Biochemist: The target is succinyl-diaminopimelate desuccinylase from unclassified Halieaceae.

Target sequence: MPACYVTGFAQGGGAIFNCTVNDVVSQGDVCDRLRQTEGLETLVLRCQPSPSLVEGNRDQEMKALQAFIEAPWMLLQAALGIPSCAQLRVVLELPQPTTDLTKSIESFWSCWLAAQNFDAEDTQCKVELRLLTEVPAGES

Starting binder: RRRRRRDEEDEEDREDRRRIRRELFRDFEDALEKLLRFFRRYRDDERWRRMFRWAMDDFMDKFERNR

Predicted complex (target, then binder):
């Protein structure tokens, strides 16, 4: 199933939370937790692909759009609200753009992040984009 | 002449930044239009209509109203 895996790391690399966003309720819960988190150094938003994503199935495409667009957008807005977000490293990990949908998602984020990072002030976190190589989490 | 050359270089830098910003805005607008293709498949779905309107307002605010 398409999902956004959210991992927060403290200074020194220790994970301080590891959450999954796969619906509106978990999205809200994780956003609230993120706003209350102290000592966060790195936030990884891993948009996990699913081998069964692409069937033109309405429910799966809606879940992919929620997991790969809405959830990371809402989590990024929450991260920008952290008082010391300029010291926060954010990594957005997207599936390889092999379908029309995943190509559109990658293009959207690539273009948005380029603009965001071009105009970023020292008071804002910068967001790194990374493409998942061969879907490492999907091996299970 | 040194002062004049430096002023010309500063203006060229500002023009380059404006050009780069226009290119980024155009690229983002094109990417958003491609993504909207998937929302249009489900245009009668209230969940997608809400997300589309919210995304359009927030994304365009970042680039269009500030410039």
């Amino acid at each position: 199933m398409p999902a956004c895996y959210v991992t927060g790391f403290a200074q020194g690399g220790g994970a301080i939370f590891n959450c999954t966003v796969n619906d509106v309720v978990s999205q809200g819960d994780v956003c609230d937790r993120l706003r209350q988190t102290e000592g966060l150094e790195t936030l990884v938003l891993r948009c996990q692909p699913s081998p069964s994503l692409v069937e033109g199935n309405r429910d799966q495409e809606m879940k992919a759009l929620q997991a790969f667009i809405e959830a990371p957008w809402m989590l990024l807005q929450a991260a920008l609200g952290i008082p010391s977000c300029a010291q926060l490293r954010v990594v957005l990990e997207l599936p390889q753009p092999t379908t029309d949908l995943t190509k559109s998602i990658e293009s959207f984020w690539s273009c948005w992040l380029a603009a965001q990072n071009f105009d970023a002030e020292d008071t804002q976190c910068k967001v790194e984009l990374r493409l998942l190589t061969e879907v490492p989490a999907g091996e299970s | 002449r040194r002062r004049r050359r430096r002023d010309e270089e500063d203006e060229e830098d500002r023009e380059d930044r404006r050009r780069i910003r226009r290119e980024l805005f155009r690229d983002f607008e094109d990417a958003l239009e491609k993504l909207l293709r998937f929302f249009r498949r489900y245009r009668d779905d209230e969940r997608w209509r809400r997300m589309f309107r919210w995304a359009m307002d927030d994304f365009m605010d970042k680039f269009e109203r500030n410039r």

Structural biologist: All structures and outcomes here come from a prediction model and its scoring of the interface, without experimental confirmation.

Biochemist: What does D45H do in the binder's loop?

Structural biologist: Predicted affinity is lower. D45 forms a salt bridge with target R58 and touches target M62, whereas histidine finds no steady partner. Losing that charge pair probably hurts, although some binder contacts with target E70 and W73 also disappear. The starting design remains the incumbent, our best so far.

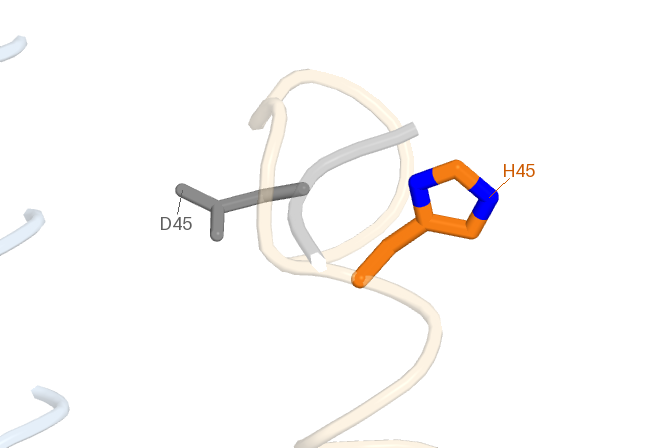
D45H, with the old binder overlaid on the new pose: the old side chain is gray, the new one orange, and target residues, blue in close-ups, are too distant to appear. Only one of the repeated predictions is pictured each time, with dashes for its possible hydrogen bonds; the discussion ignores those that don't recur across predictions.

Biochemist: And D58I, in the binder's second helix?

Structural biologist: The score is about level. Isoleucine keeps aspartate's contact with target W73 and adds target W112, to no evident benefit, so D58 stays.

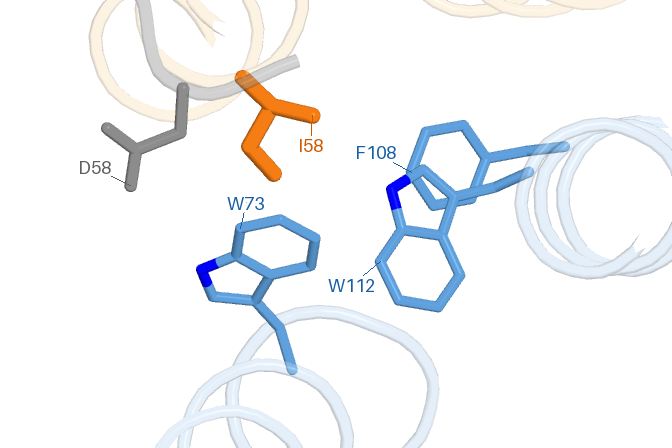
D58I with target W73, F108 and W112.

Biochemist: What about A31I, in the first helix?

Structural biologist: It is far inferior by the score. A31 sits against target C111, and with isoleucine the binder cannot be placed reliably. The likely reason is too little room for a branched side chain.

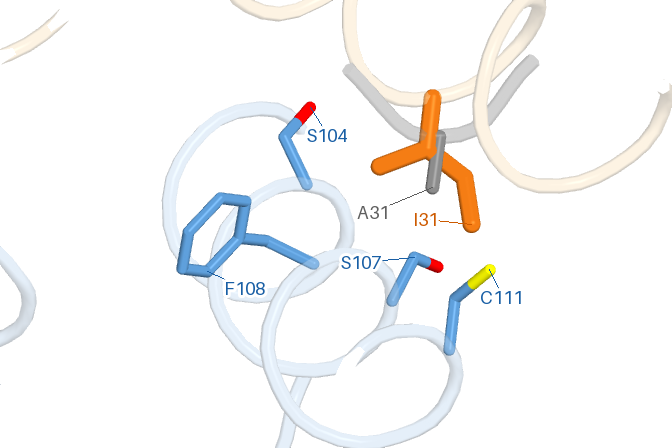
A31I with target S104, S107, F108 and C111.

Biochemist: Back at binder position 58, how does D58N fare?

Structural biologist: Predicted affinity is higher, making this the incumbent. Asparagine still lies against target W73 and now hydrogen-bonds to it. Elsewhere, binder F25 reaches target D119, and binder D45 and W48 settle against target R58. Since isoleucine also removes the charge without a gain, the neutral, polar amide may be what helps.

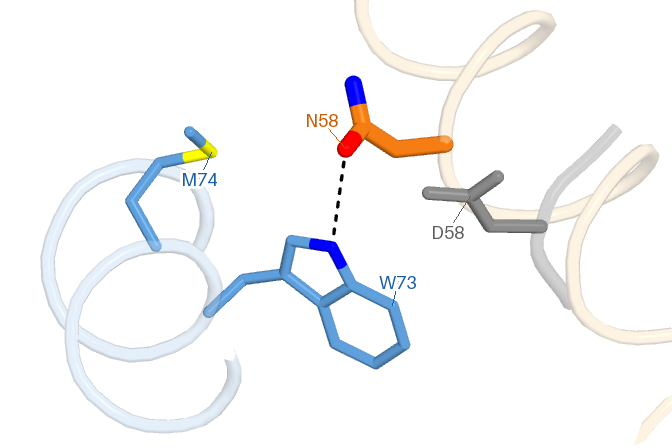
D58N with target W73 and M74.

Biochemist: What happens with Y42Q, near the end of the first helix?

Structural biologist: That substitution is inferior by the score. Y42 rests against target R58 and hydrogen-bonds to target E61, while glutamine meets target M62 instead. The binder shifts, and its D45 loses the salt bridge to target R58.

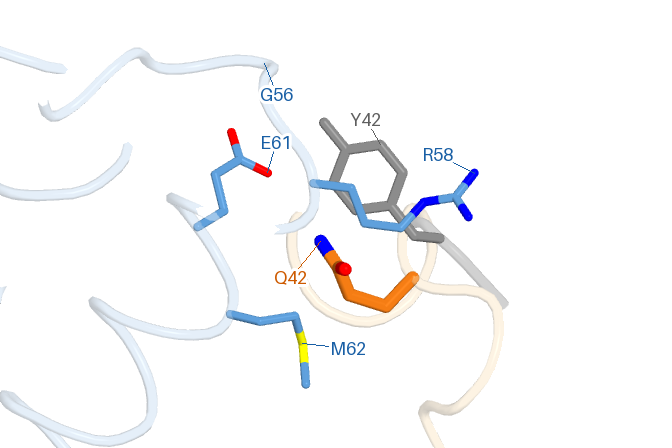
Y42Q with target G56, R58, E61 and M62.

Biochemist: And F39M together with A55T, one in each helix?

Structural biologist: The pair is superior by the score, and both carry forward. Methionine keeps phenylalanine's contact with target L65, while binder position 55 has no steady partner before or after. Binder R17 gains a hydrogen bond to the backbone of target F118, and binder L35 leaves target S104. Flexible methionine may fit more easily, but neither substitution can be credited alone.

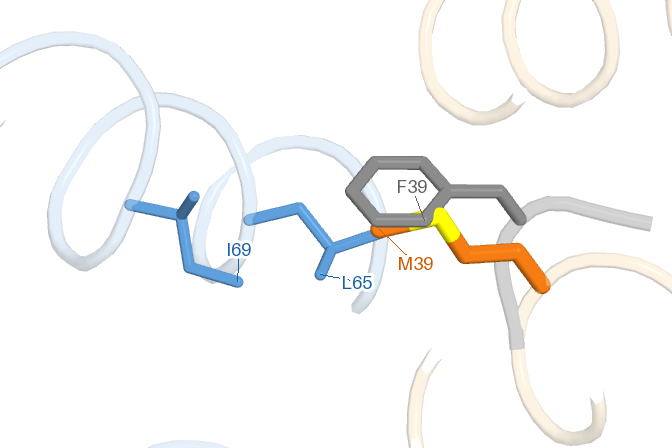
F39M with target L65 and I69.

Biochemist: How does Y42R compare with that incumbent?

Structural biologist: Predicted affinity is far lower. Here tyrosine lies against target R58 and hydrogen-bonds to the target's E61 and G56 backbone. Arginine only grazes R58, a like charge, and the pose moves. Together with the glutamine result, this suggests that the ring and its hydroxyl help seat the binder.

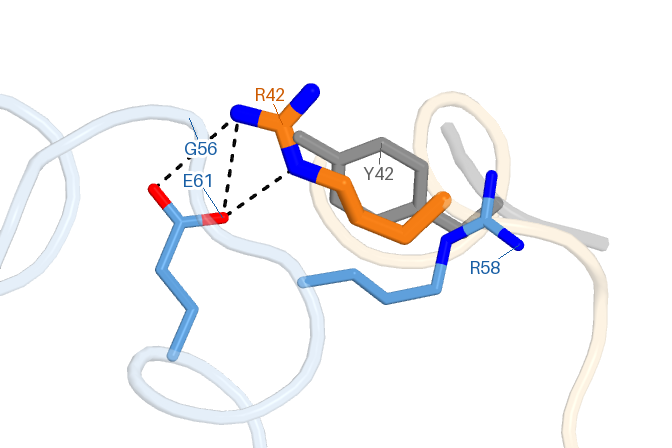
Y42R with target G56, R58 and E61.

Biochemist: What about F25L with L32I, both in the first helix?

Structural biologist: This step is inferior by the score. F25 touches target A115 and D119, and leucine holds neither. Binder position 32 contacts target F108 with either side chain. The lost aromatic surface is a plausible cause, but isoleucine's different branching could also contribute.

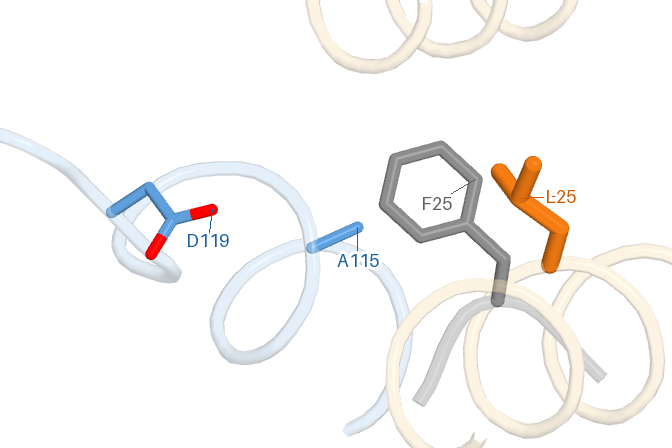
F25L with target A115 and D119.

Biochemist: What does the charge reversal R41E do in that helix?

Structural biologist: It gives much lower predicted affinity. R41 has no steady partner in the incumbent, and glutamate gains a salt bridge with target R58. However, binder R17 and Y42 lose their hydrogen bonds to the target backbone, and binder F25 leaves target A115. The new pairing may come at the expense of a better overall fit.

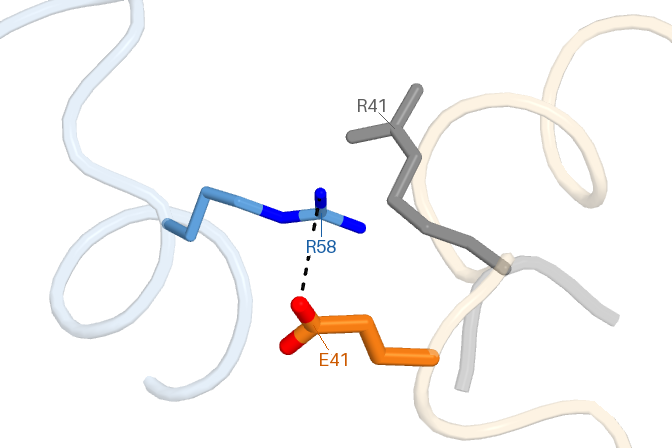
R41E with target R58, the old binder overlaid on the new pose.

Biochemist: And K34R in the first helix, combined with D45K in the loop?

Structural biologist: By the score, that is far inferior. Binder position 34 merely trades a faint contact with target S104 for one with S107. Lysine at 45 loses aspartate's salt bridge to target R58, and the binder shifts. As with D45H, I suspect the missing acid, though this step does not isolate it.

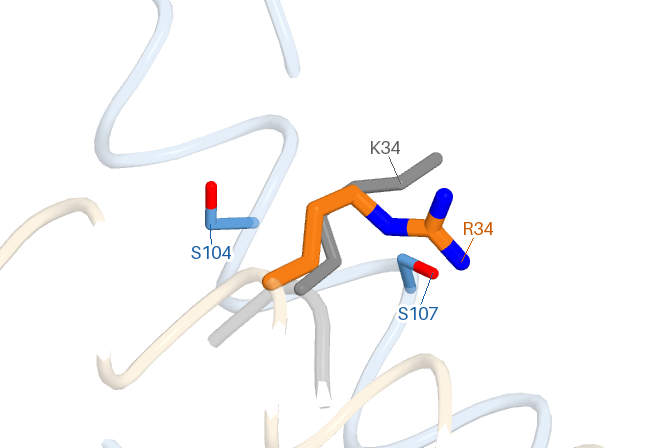
K34R with target S104 and S107.

Biochemist: What about the neighboring loop substitution, D44S?

Structural biologist: Predicted affinity is essentially unchanged, so the incumbent stays. D44 also forms a salt bridge with target R58, which serine gives up. That bridge appears more dispensable than the one from binder D45.

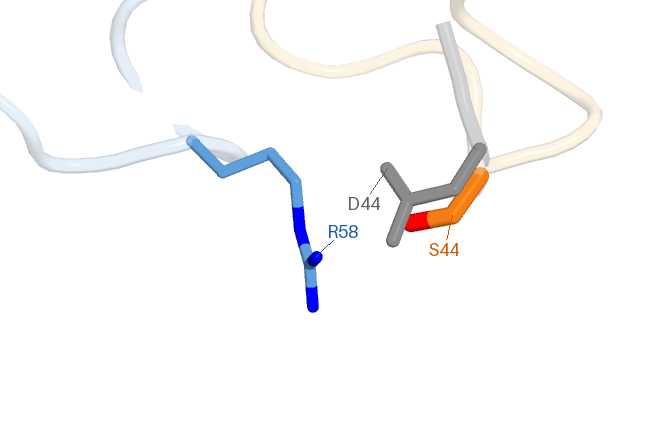
D44S with target R58.

Biochemist: How do R50E and F63W fare together in the second helix?

Structural biologist: They roughly tie with the incumbent and are not kept. Binder position 50 has no steady partner with either charge. F63 touches target W112 and A115, while tryptophan retains only A115.

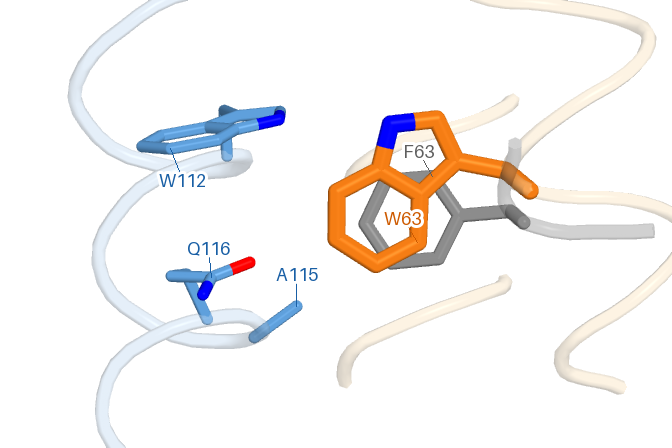
F63W with target W112, A115 and Q116.

Biochemist: And W48M, early in that helix?

Structural biologist: The score hardly moves, and W48 stays. Tryptophan spans target R58, E61, M62 and L65, whereas methionine keeps just M62 and L65. Those hydrophobic contacts may be the useful part.

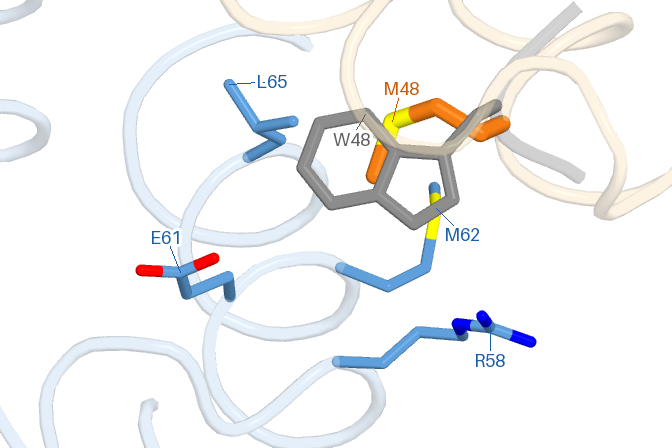
W48M with target R58, E61, M62 and L65.

Biochemist: What does F59V do, farther along the same helix?

Structural biologist: Predicted affinity is higher, and V59 joins the incumbent. Valine keeps phenylalanine's contacts with target W73 and F108 but gives up W112. Binder K62 now touches and hydrogen-bonds to target Q77, while binder N58 swaps its earlier contacts with target W73 for a hydrogen bond through its own backbone. A smaller side chain may let the helix settle better against this aromatic patch.

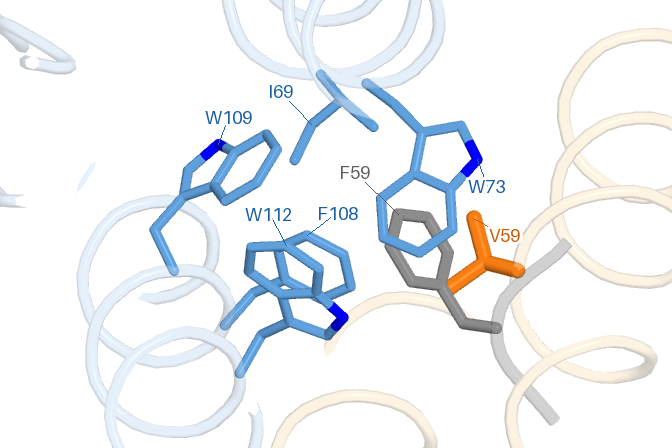
F59V with target I69, W73, F108, W109 and W112.

Biochemist: What about L35S, in the first helix?

Structural biologist: It is far inferior by the score. Leucine nestles against target I69 and F108, and with serine the prediction finds no trustworthy arrangement. A small polar group probably leaves that hydrophobic surface poorly covered.

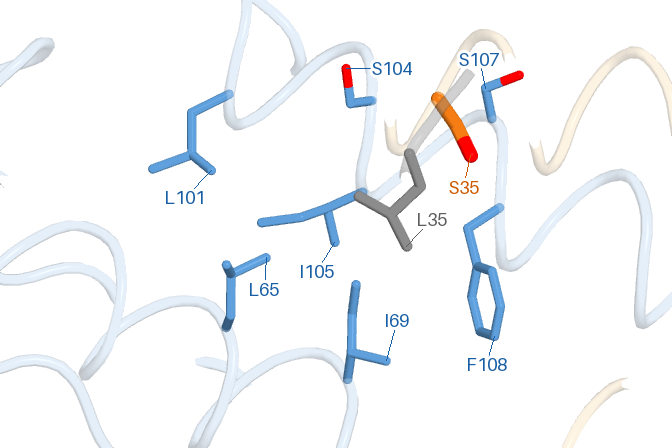
L35S with target L65, I69, L101, S104, I105, S107 and F108.

Biochemist: And L24K, earlier in that helix?

Structural biologist: Predicted affinity is about the same, so L24 remains. Lysine loses leucine's contact with target A114 but keeps A115 and F118, perhaps using its hydrocarbon stem as a stand-in.

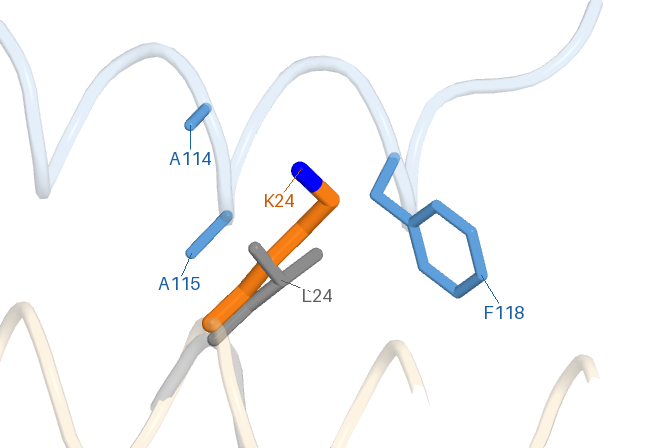
L24K with target A114, A115 and F118.

Biochemist: How does V59Y fare in the second helix?

Structural biologist: Predicted affinity is far lower. Tyrosine retains target W73 and F108, reaches target I69 and hydrogen-bonds to its backbone. Yet the hydrogen bonds from binder N58 to target W73 and from binder K62 to target Q77 vanish. As valine also outscores phenylalanine, a ring seems too bulky here.

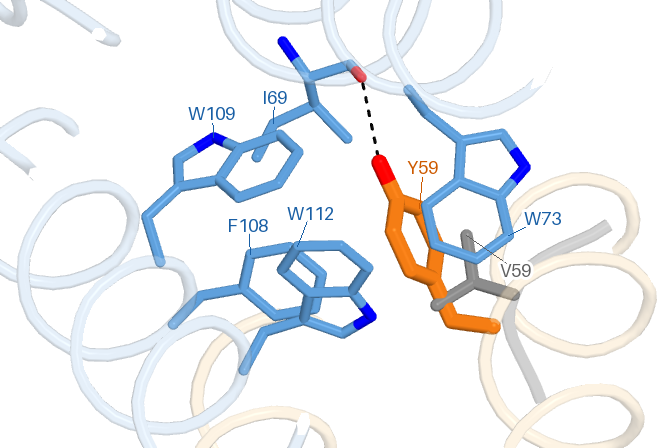
V59Y with target I69, W73, F108, W109 and W112.

Biochemist: Which design is best overall?

Structural biologist: The one carrying F39M, A55T, D58N and F59V. It is far superior to the start by the score, with a confidently predicted interface.

Its sequence: RRRRRRDEEDEEDREDRRRIRRELFRDFEDALEKLLRFMRRYRDDERWRRMFRWTMDNVMDKFERNR

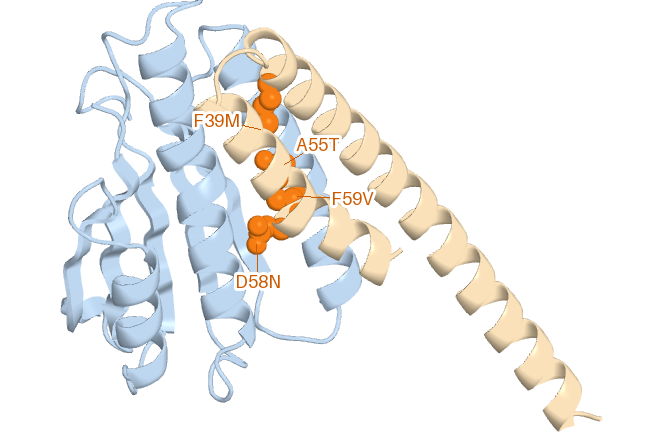
The final complex, with the target pale blue, the binder pale orange and side chains that differ from the start as orange spheres.

Biochemist: So what does this target want from a binder?

Structural biologist: The predictions favor a hydrophobic face with carefully sized side chains. On the binder, that means small A31 against target C111, L35 against target I69 and F108, and compact V59 against target W73 and F108. Binder F28 also lies on this surface, though it is never varied. Binder F25 and L32, like M39 and T55, have support only as pairs.

Around that face, they favor neutral, polar N58 beside target W73, aromatic Y42 beside target G56, R58 and E61, and acidic D45 facing target R58. Binder positions 24, 44 and 48 tolerate the replacements tried, as do 50 and 63 together.

They argue against extra bulk at binder position 31, a ring at 59, serine at 35, glutamate at 41, and giving up Y42 or D45. A new salt bridge or hydrogen bond has to be weighed against what the rest of the interface loses.